Side-chain substitutions in a minibinder against an LCCL domain-containing protein

The starting design was a 94-residue helical minibinder, modelled against an LCCL domain-containing protein from Leotiomycetes, or possibly one domain of it. Its second and third helices lay against a helical stretch of the target and the nearby loops. All structures and binding effects here were computed rather than measured, so they may be mistaken.

Target sequence: MAAGPEVTLKDLGGDWVMNKTLSDDTDAVLALQGIGWFTRKAISLATVTLHVKQYIDENQIPHIDIDQTATGGLKGTSEYRTLDWVVRTHEDHLFGKLAAQSRFCTLEQVAEIDDDAFLRDGWLEGEEENSGPDGQRHVQNSAVNEEKGWTAHQVWGFAIIDGKRYYTRRVVVKKGSEVLKIRLVYNFQGKK

Starting binder: GEFLSAEDEAEAEELERQTEEQMKKMEKKFALAEAGEATEETRIHPEDFAELNRIFGRFMMILLAGGQFERARKAFMKYAKRLIKLGQGSAALV

Here is the predicted structure of the unmutated complex.
């Protein structure tokens, strides 16, 4: 379902399901990131629910923790983001070793990291979207896999698609001279 | 054809056994990681997925080249469902 204006990046807490009809196909991006054909086909069959918890820790640093479940409620991977723009390394069993960082951001800050217009287009930018400590309206994630030679940049926000408001992510993956761009769209399921 | 040669059937059976073995290895590694007990030696690695894709890819090639479409479909669904249980069910881009 579309998300009402009361649901913003200030608190993404709740359940979200990827809208496969409105989202771009991820196959080519996953292939560029080194994922084999069988794994990609298996991923394409799943419907995944994101269980998001968002909070501010005792040091006033925002966190967005995402636990995933697949079709039938099966437990999937987890994604725990600390929004302080500190690079942290992590070994992901699918993608391998990653150096990643996340923050609340403005579109100007996005352009400083990757000036591809795809990351800055199509967003709702009204005052009601203010979410970060200084009124930032987006979340940015940057990830590097040095061993396989790719980078992934993504921006989170809300957009109007077919007249309805959706949580979306715009993702640019680069490897060598190859650049792939996809938009992911999520349906809000509730604050469970 | 509707039937594999004896040689192709023997290879398909061996590749299915190897697929099952590799999947069980990965499932065990995942369970250790979920329990917080994974070590560098027992951690699931991208190479585990690469090996699974190689073995299963050849298995599917033999079945499809031999016209074993329903068998190929059933095997694909069996292992795809198990792979999804390892948390690879969405485009979880980093």
């Amino acid at each position: 379902m579309a998300a009402g204006p009361e649901v913003t990046l200030k608190d993404l807490g709740g359940d979200w399901v990827m809208n496969k009809t409105l989202s771009d196909d991820t196959d080519a991006v996953l292939a560029l990131q080194g994922i084999g054909w069988f794994t990609r086909k298996a991923i394409s069959l799943a419907t995944v629910t994101l269980h998001v918890k968002q909070y501010i820790d005792e040091n006033q640093i925002p966190h967005i923790d995402i636990d995933q479940t697949a079709t039938g409620g099966l437990k999937g991977t987890s994604e725990y983001r600390t929004l302080d723009w500190v690079v942290r390394t992590h070994e992901d069993h699918l993608f391998g070793k990653l150096a990643a960082q996340s923050r609340f951001c403005t579109l100007e800050q996005v352009a400083e990291i990757d000036d591809d217009a795809f990351l800055r287009d199509g967003w709702l930018e009204g005052e009601e979207e203010n979410s970060g400590p200084d009124g930032q309206r987006h979340v940015q994630n940057s990830a590097v896999n040095e061993e396989k030679g790719w980078t992934a940049h993504q921006v989170w926000g809300f957009a109007i698609i077919d007249g309805k408001r959706y949580y979306t992510r715009r993702v640019v993956v680069k490897k060598g001279s190859e650049v792939l761009k996809i938009r992911l769209v999520y349906n809000f399921q509730g604050k469970k | 054809g509707e039937f594999l040669s004896a040689e192709d059937e023997a290879e398909a059976e061996e590749l299915e056994r190897q697929t099952e073995e590799q999947m069980k290895k990965m499932e065990k590694k995942f369970a250790l990681a979920e329990a917080g007990e994974a070590t560098e030696e027992t951690r699931i690695h991208p190479e585990d997925f690469a090996e699974l894709n190689r073995i299963f890819g050849r298995f599917m090639m033999i079945l499809l080249a031999g016209g074993q479409f329903e068998r190929a479909r059933k095997a694909f669904m069996k292992y795809a469902k198990r792979l999804i249980k390892l948390g690879q069910g969405s485009a979880a881009l980093v």

The binder's Leu52, Phe56, Phe76, Tyr79, Ala80 and Leu83 gathered around the target's Phe38, with binder Asn53 hydrogen bonding alongside. Binder Ile44, Pro46 and Phe49 met the target loop running from His93 to Gly96, and the binder's C-terminal tail reached the target's strands.

1. Phenylalanine in place of the binder's Leu93 ranked about the same as the start. This tail position exchanged a backbone hydrogen bond to target Gln154 for contact with target Phe95, apparently an even trade, and leucine stayed.

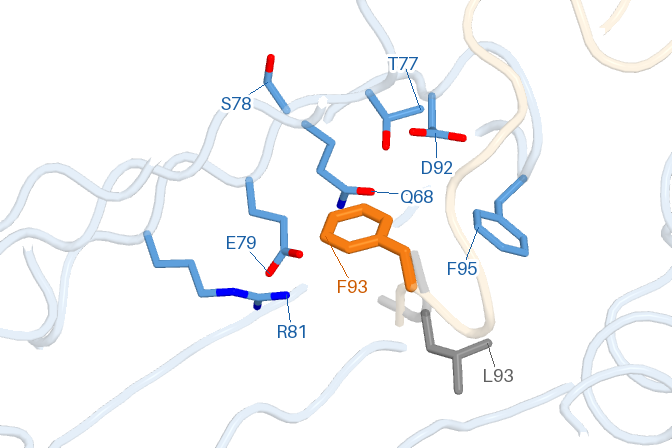
Phenylalanine (orange) in place of Leu93 (gray), with target residues in blue, including Glu79, Asp92 and Phe95. The close-ups each come from a single predicted structure, whose polar contacts are dashed; a bond that most other predictions lack is treated as absent in the text.

2. Methionine in place of binder Asn53 was computed to be strongly unfavorable. From the second helix, the asparagine had hydrogen bonded to the target backbone at Trp37, Phe38 and Thr39, and to the Thr39 side chain. The variant could not be placed reliably, plausibly because methionine has no amide to make those bonds.

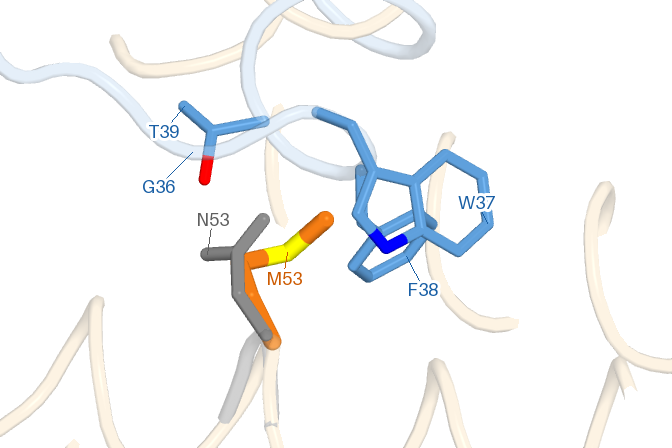
Methionine in place of Asn53, laid onto the earlier pose beside target Gly36 to Thr39.

3. Tyrosine in place of binder Asn53 also ranked far worse, and its position on the target was uncertain. Tyrosine can hydrogen bond, but a single hydroxyl on a long, rigid side chain probably could not reproduce the compact amide's network.

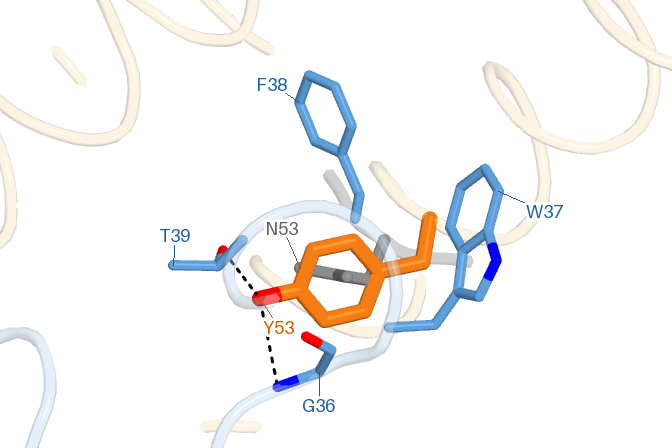
Tyrosine in place of Asn53, with target Gly36, Trp37, Phe38 and Thr39.

4. Histidine in place of binder Asn53 was predicted to destabilize the complex severely, again without a dependable binding geometry. Histidine offers both a donor and an acceptor, so the site seemed to need asparagine's particular size and shape as well as polarity.

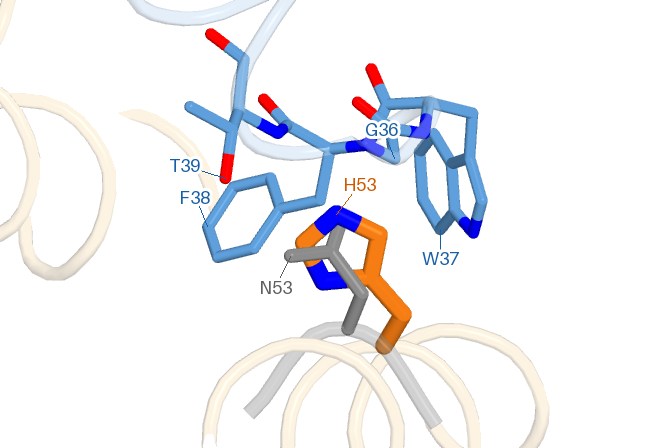
Histidine in place of Asn53, next to target residues Gly36 to Thr39.

5. Leucine in place of Val94, the binder's last residue, left the ranking essentially unchanged. Valine had touched target Ala143, whereas leucine met target Val171 and Leu184 and hydrogen bonded through its backbone to target Arg169. Extra contacts may count for little at a mobile chain end, and valine was retained.

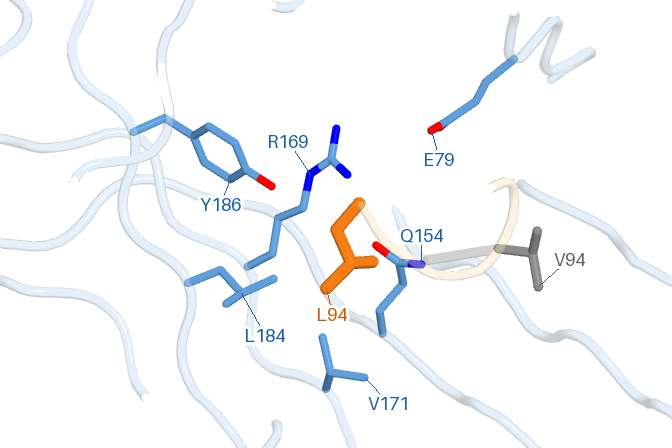
Leucine in place of Val94, with the old binder laid onto the new pose near target Arg169, Val171 and Leu184.

6. Arginine in place of binder Phe49 ranked far worse. The ring, on the second helix, had rested against target His93 and Leu94, and no trustworthy arrangement emerged without it. A flexible, charged side chain was presumably a poor match for that partly nonpolar patch.

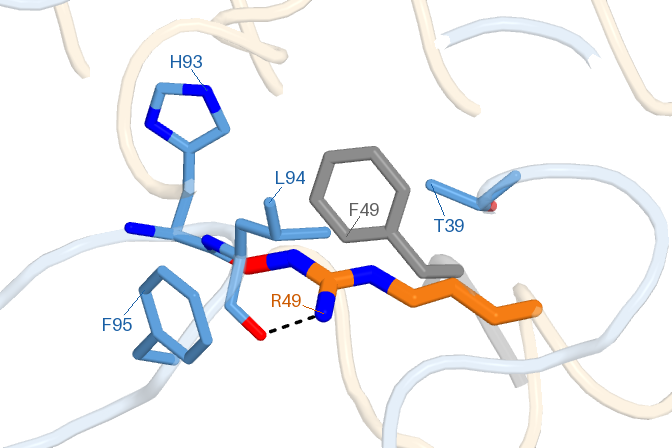
Arginine in place of Phe49, with target Thr39, His93, Leu94 and Phe95.

7. Lysine in place of binder Pro46 was computed to be highly unfavorable. The proline had sat against target Gly96, early in the second helix. The variant's placement was too uncertain to interpret, but proline's compact, rigid ring may have both fitted the target loop and set the local backbone.

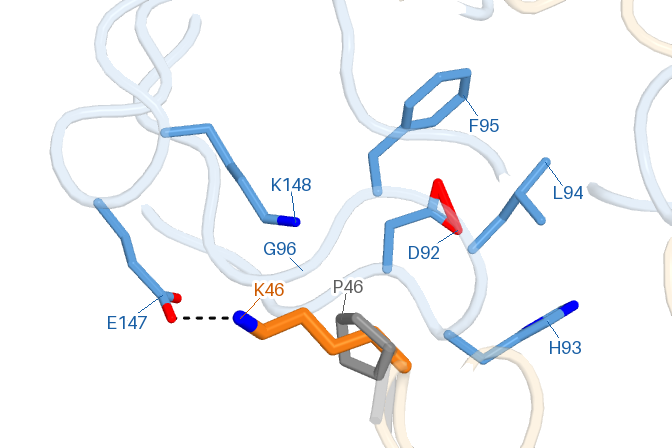
Lysine in place of Pro46, near target His93, Gly96 and Lys148.

8. Valine in place of binder Met60 was computed to be neutral. The shorter side chain only grazed target Trp37, which methionine had reached from the second helix, suggesting that this contact contributed little. The starting design remained the best design so far.

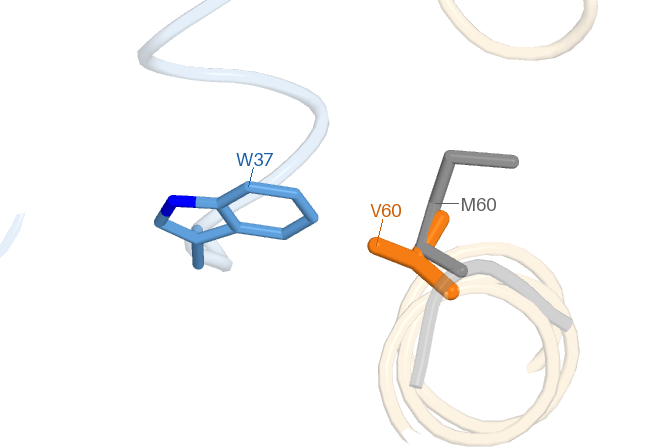
Valine in place of Met60, beside target Trp37.

9. Leucine in place of binder Ile44 was predicted to stabilize the complex and was carried forward. Both side chains leaned on target His93 from a binder loop. Binder Phe30 lost its contact with that histidine, as it had in the neutral trials. The contacts did not explain the gain, though leucine's different branching may have suited the loop.

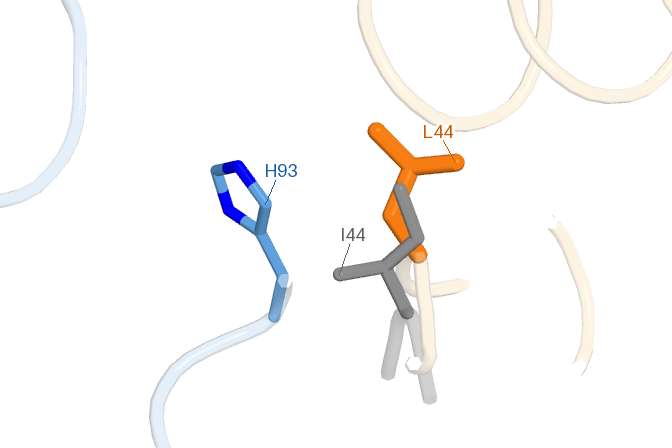
Leucine in place of Ile44, beside target His93.

10. Leucine in place of binder Phe49 ranked worse than the new best design so far. It still reached target Leu94 but no longer His93, and binder Phe56 lost target Trp37. New tail contacts evidently did not compensate. Together with the arginine result, this suggested that nonpolar character helped here and a broad aromatic face helped more.

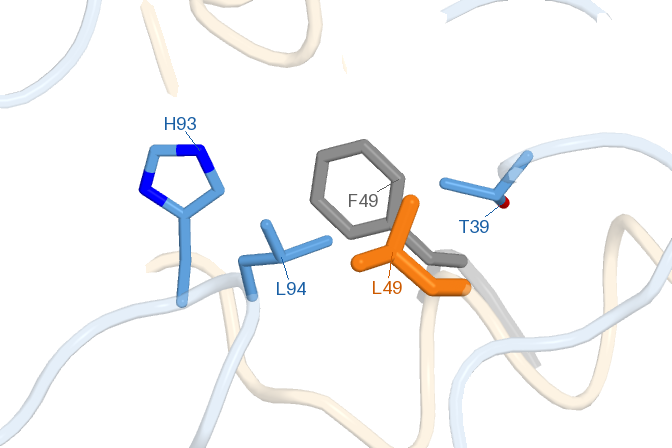
Leucine in place of Phe49, with target Thr39, His93 and Leu94.

11. Phenylalanine in place of binder Leu93, now alongside Leu44, was computed to be favorable and was kept. Leucine had only skimmed the target, while the ring settled against target Ile43, Ala46 and Leu94. The pose shifted, with binder Gln88 and Ser90 gaining contacts and binder Ala80 losing target Ala42. The same substitution had been neutral in trial 1, so its value apparently depended on the surrounding design and pose.

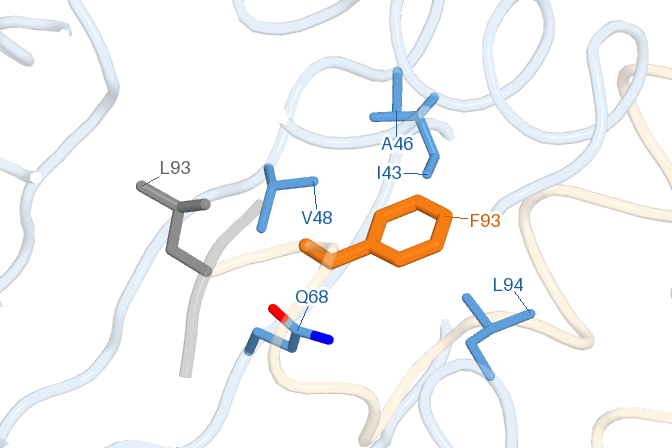
Phenylalanine in place of Leu93, with the old binder laid onto the new pose near target Ile43, Ala46 and Leu94.

12. Leucine in place of binder Gly87 ranked better and became part of the best design so far. Glycine, at the end of the third helix, had scarcely reached the target, but leucine bridged target Ala42, Ile43 and Leu94. Filling that nonpolar gap probably helped, as might leucine's greater preference for helices. The tail also rearranged, with binder Gln88 bonding to the backbone of target Lys75 and binder Ser90 pairing backbones with target Ser78.

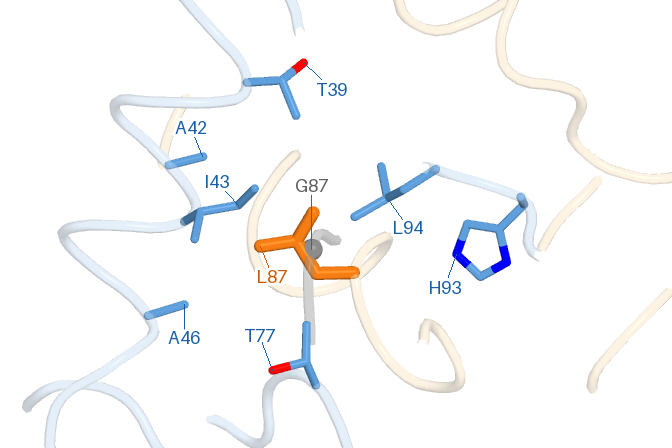
Leucine in place of Gly87, among target residues including Ala42, Ile43 and Leu94.

13. Lysine in place of binder Leu83 was predicted to destabilize the complex greatly. From the third helix, lysine still touched target Phe38 and Thr39 and added a hydrogen bond to the latter, but it lost target Ala42. Meanwhile binder Asn53 lost its bonds to target Thr39 and its packing against Phe38. The likely costs were a charge in nonpolar surroundings and a disturbed asparagine network.

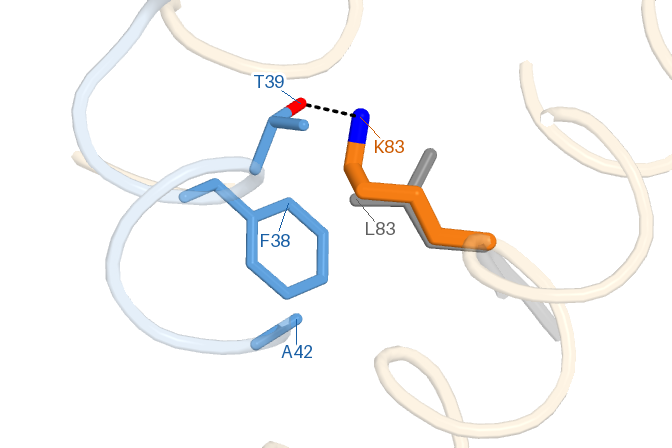
Lysine in place of Leu83, with target Phe38, Thr39 and Ala42.

14. Leucine in place of binder Ile84 made no appreciable difference to the ranking and was not kept. This third-helix position retained target Ala42 but gave up target Leu45, Ala46 and Leu74, while binder Ala80 regained Ala42. Those losses were presumably minor or offset.

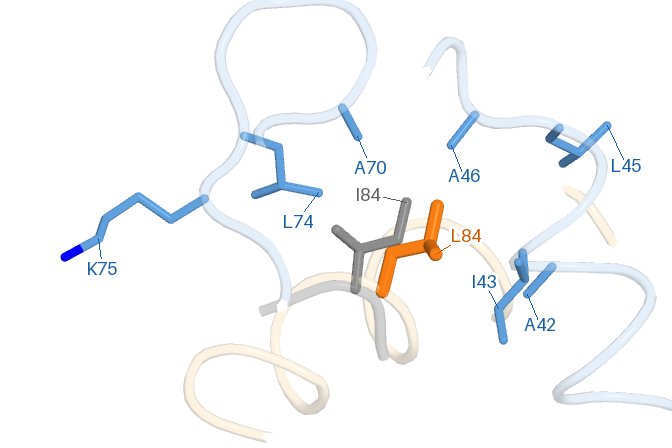
Leucine in place of Ile84, near target Ala42, Leu45, Ala46 and Leu74.

15. Leucine in place of binder Phe93, a reversal of trial 11, ranked about level, so phenylalanine stayed. By now the ring lay against target Ala152, and leucine found target Leu30 instead. The ring's earlier advantage may have faded once binder Leu87 occupied the patch at target Ile43 and Leu94.

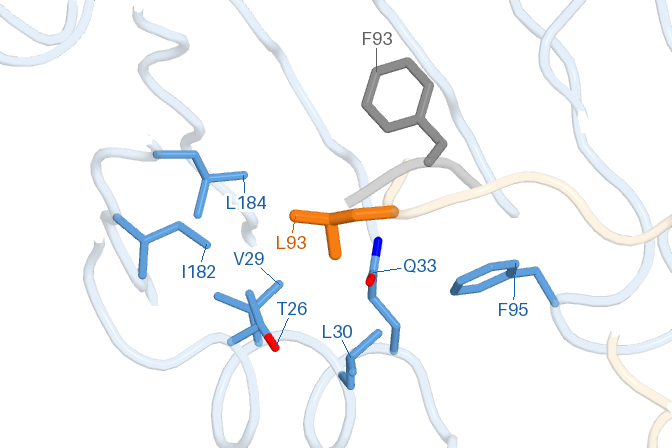
Leucine in place of Phe93, near target Thr26, Leu30 and Phe95.

16. Tyrosine in place of binder Leu86 was computed to be unfavorable. Either residue hydrogen bonded to target His93 through its backbone, so the effect of this third-helix side chain was probably indirect. The tail gained some nonpolar contacts but lost its hydrogen bonds to target Lys75 and Ser78, which may have mattered more.

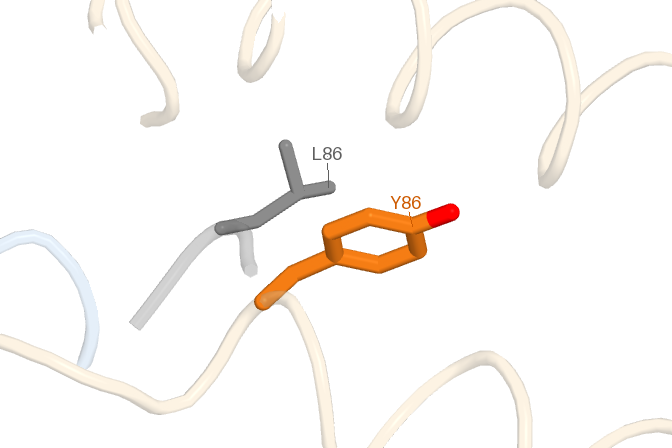
Tyrosine in place of Leu86, with no target residue near enough to be drawn.

17. Glutamine in place of binder Phe93 was predicted to leave the stability of the complex about the same, and it was not adopted. It left target Ala152 for target Phe95, Leu98 and Trp150, while binder Ala92 lost target Thr77. Tolerance of a polar residue suggested that this position was no longer a specific anchor.

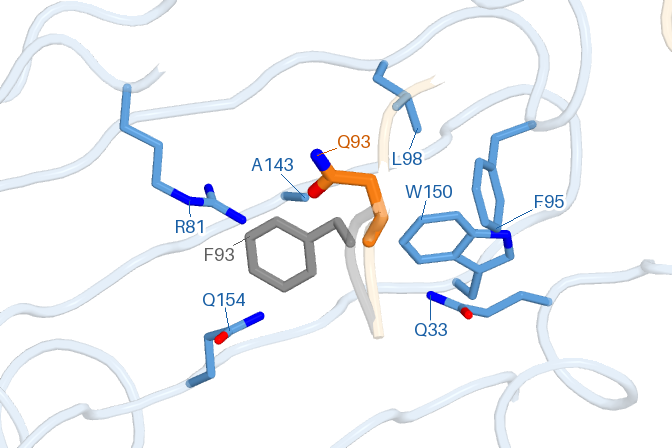
Glutamine in place of Phe93, near target Phe95, Leu98 and Trp150.

The best design overall carried leucine in place of Ile44, leucine in place of Gly87 and phenylalanine in place of Leu93. It ranked far better than the start, and its interface was predicted with confidence.

Final binder: GEFLSAEDEAEAEELERQTEEQMKKMEKKFALAEAGEATEETRLHPEDFAELNRIFGRFMMILLAGGQFERARKAFMKYAKRLIKLLQGSAAFV

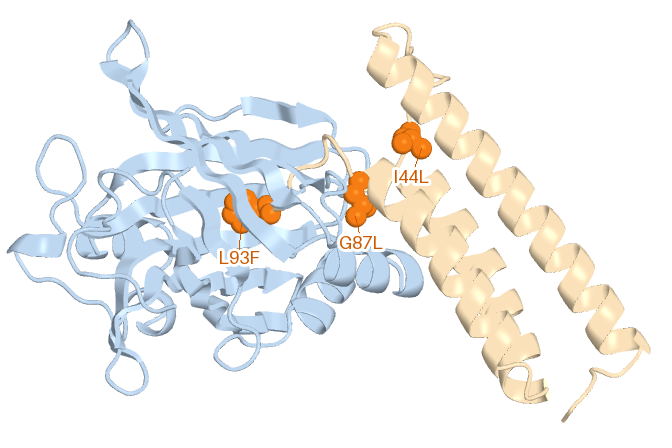
The whole final complex, with the target pale blue, the binder pale orange and side chains that differ from the start as orange spheres.

Against this target, the predictions favored a precise polar anchor beside a nonpolar surface. The anchor was binder Asn53, bonded to target Trp37 through Thr39, and none of the replacements tried came close. Nonpolar binder side chains, including Leu83, surrounded target Phe38, while binder Leu87 spanned target Ala42, Ile43 and Leu94. Along the target's His93 loop, the preferred binder residues were leucine at 44, a compact proline at 46 and an aromatic phenylalanine at 49.

Binder positions 60, 84 and 94 tolerated the nonpolar alternatives tried, and phenylalanine at 93 helped in only one context. The predictions argued against long, positively charged side chains at binder positions 46, 49 and 83, bulkier residues at 53, leucine at 49 and tyrosine at 86.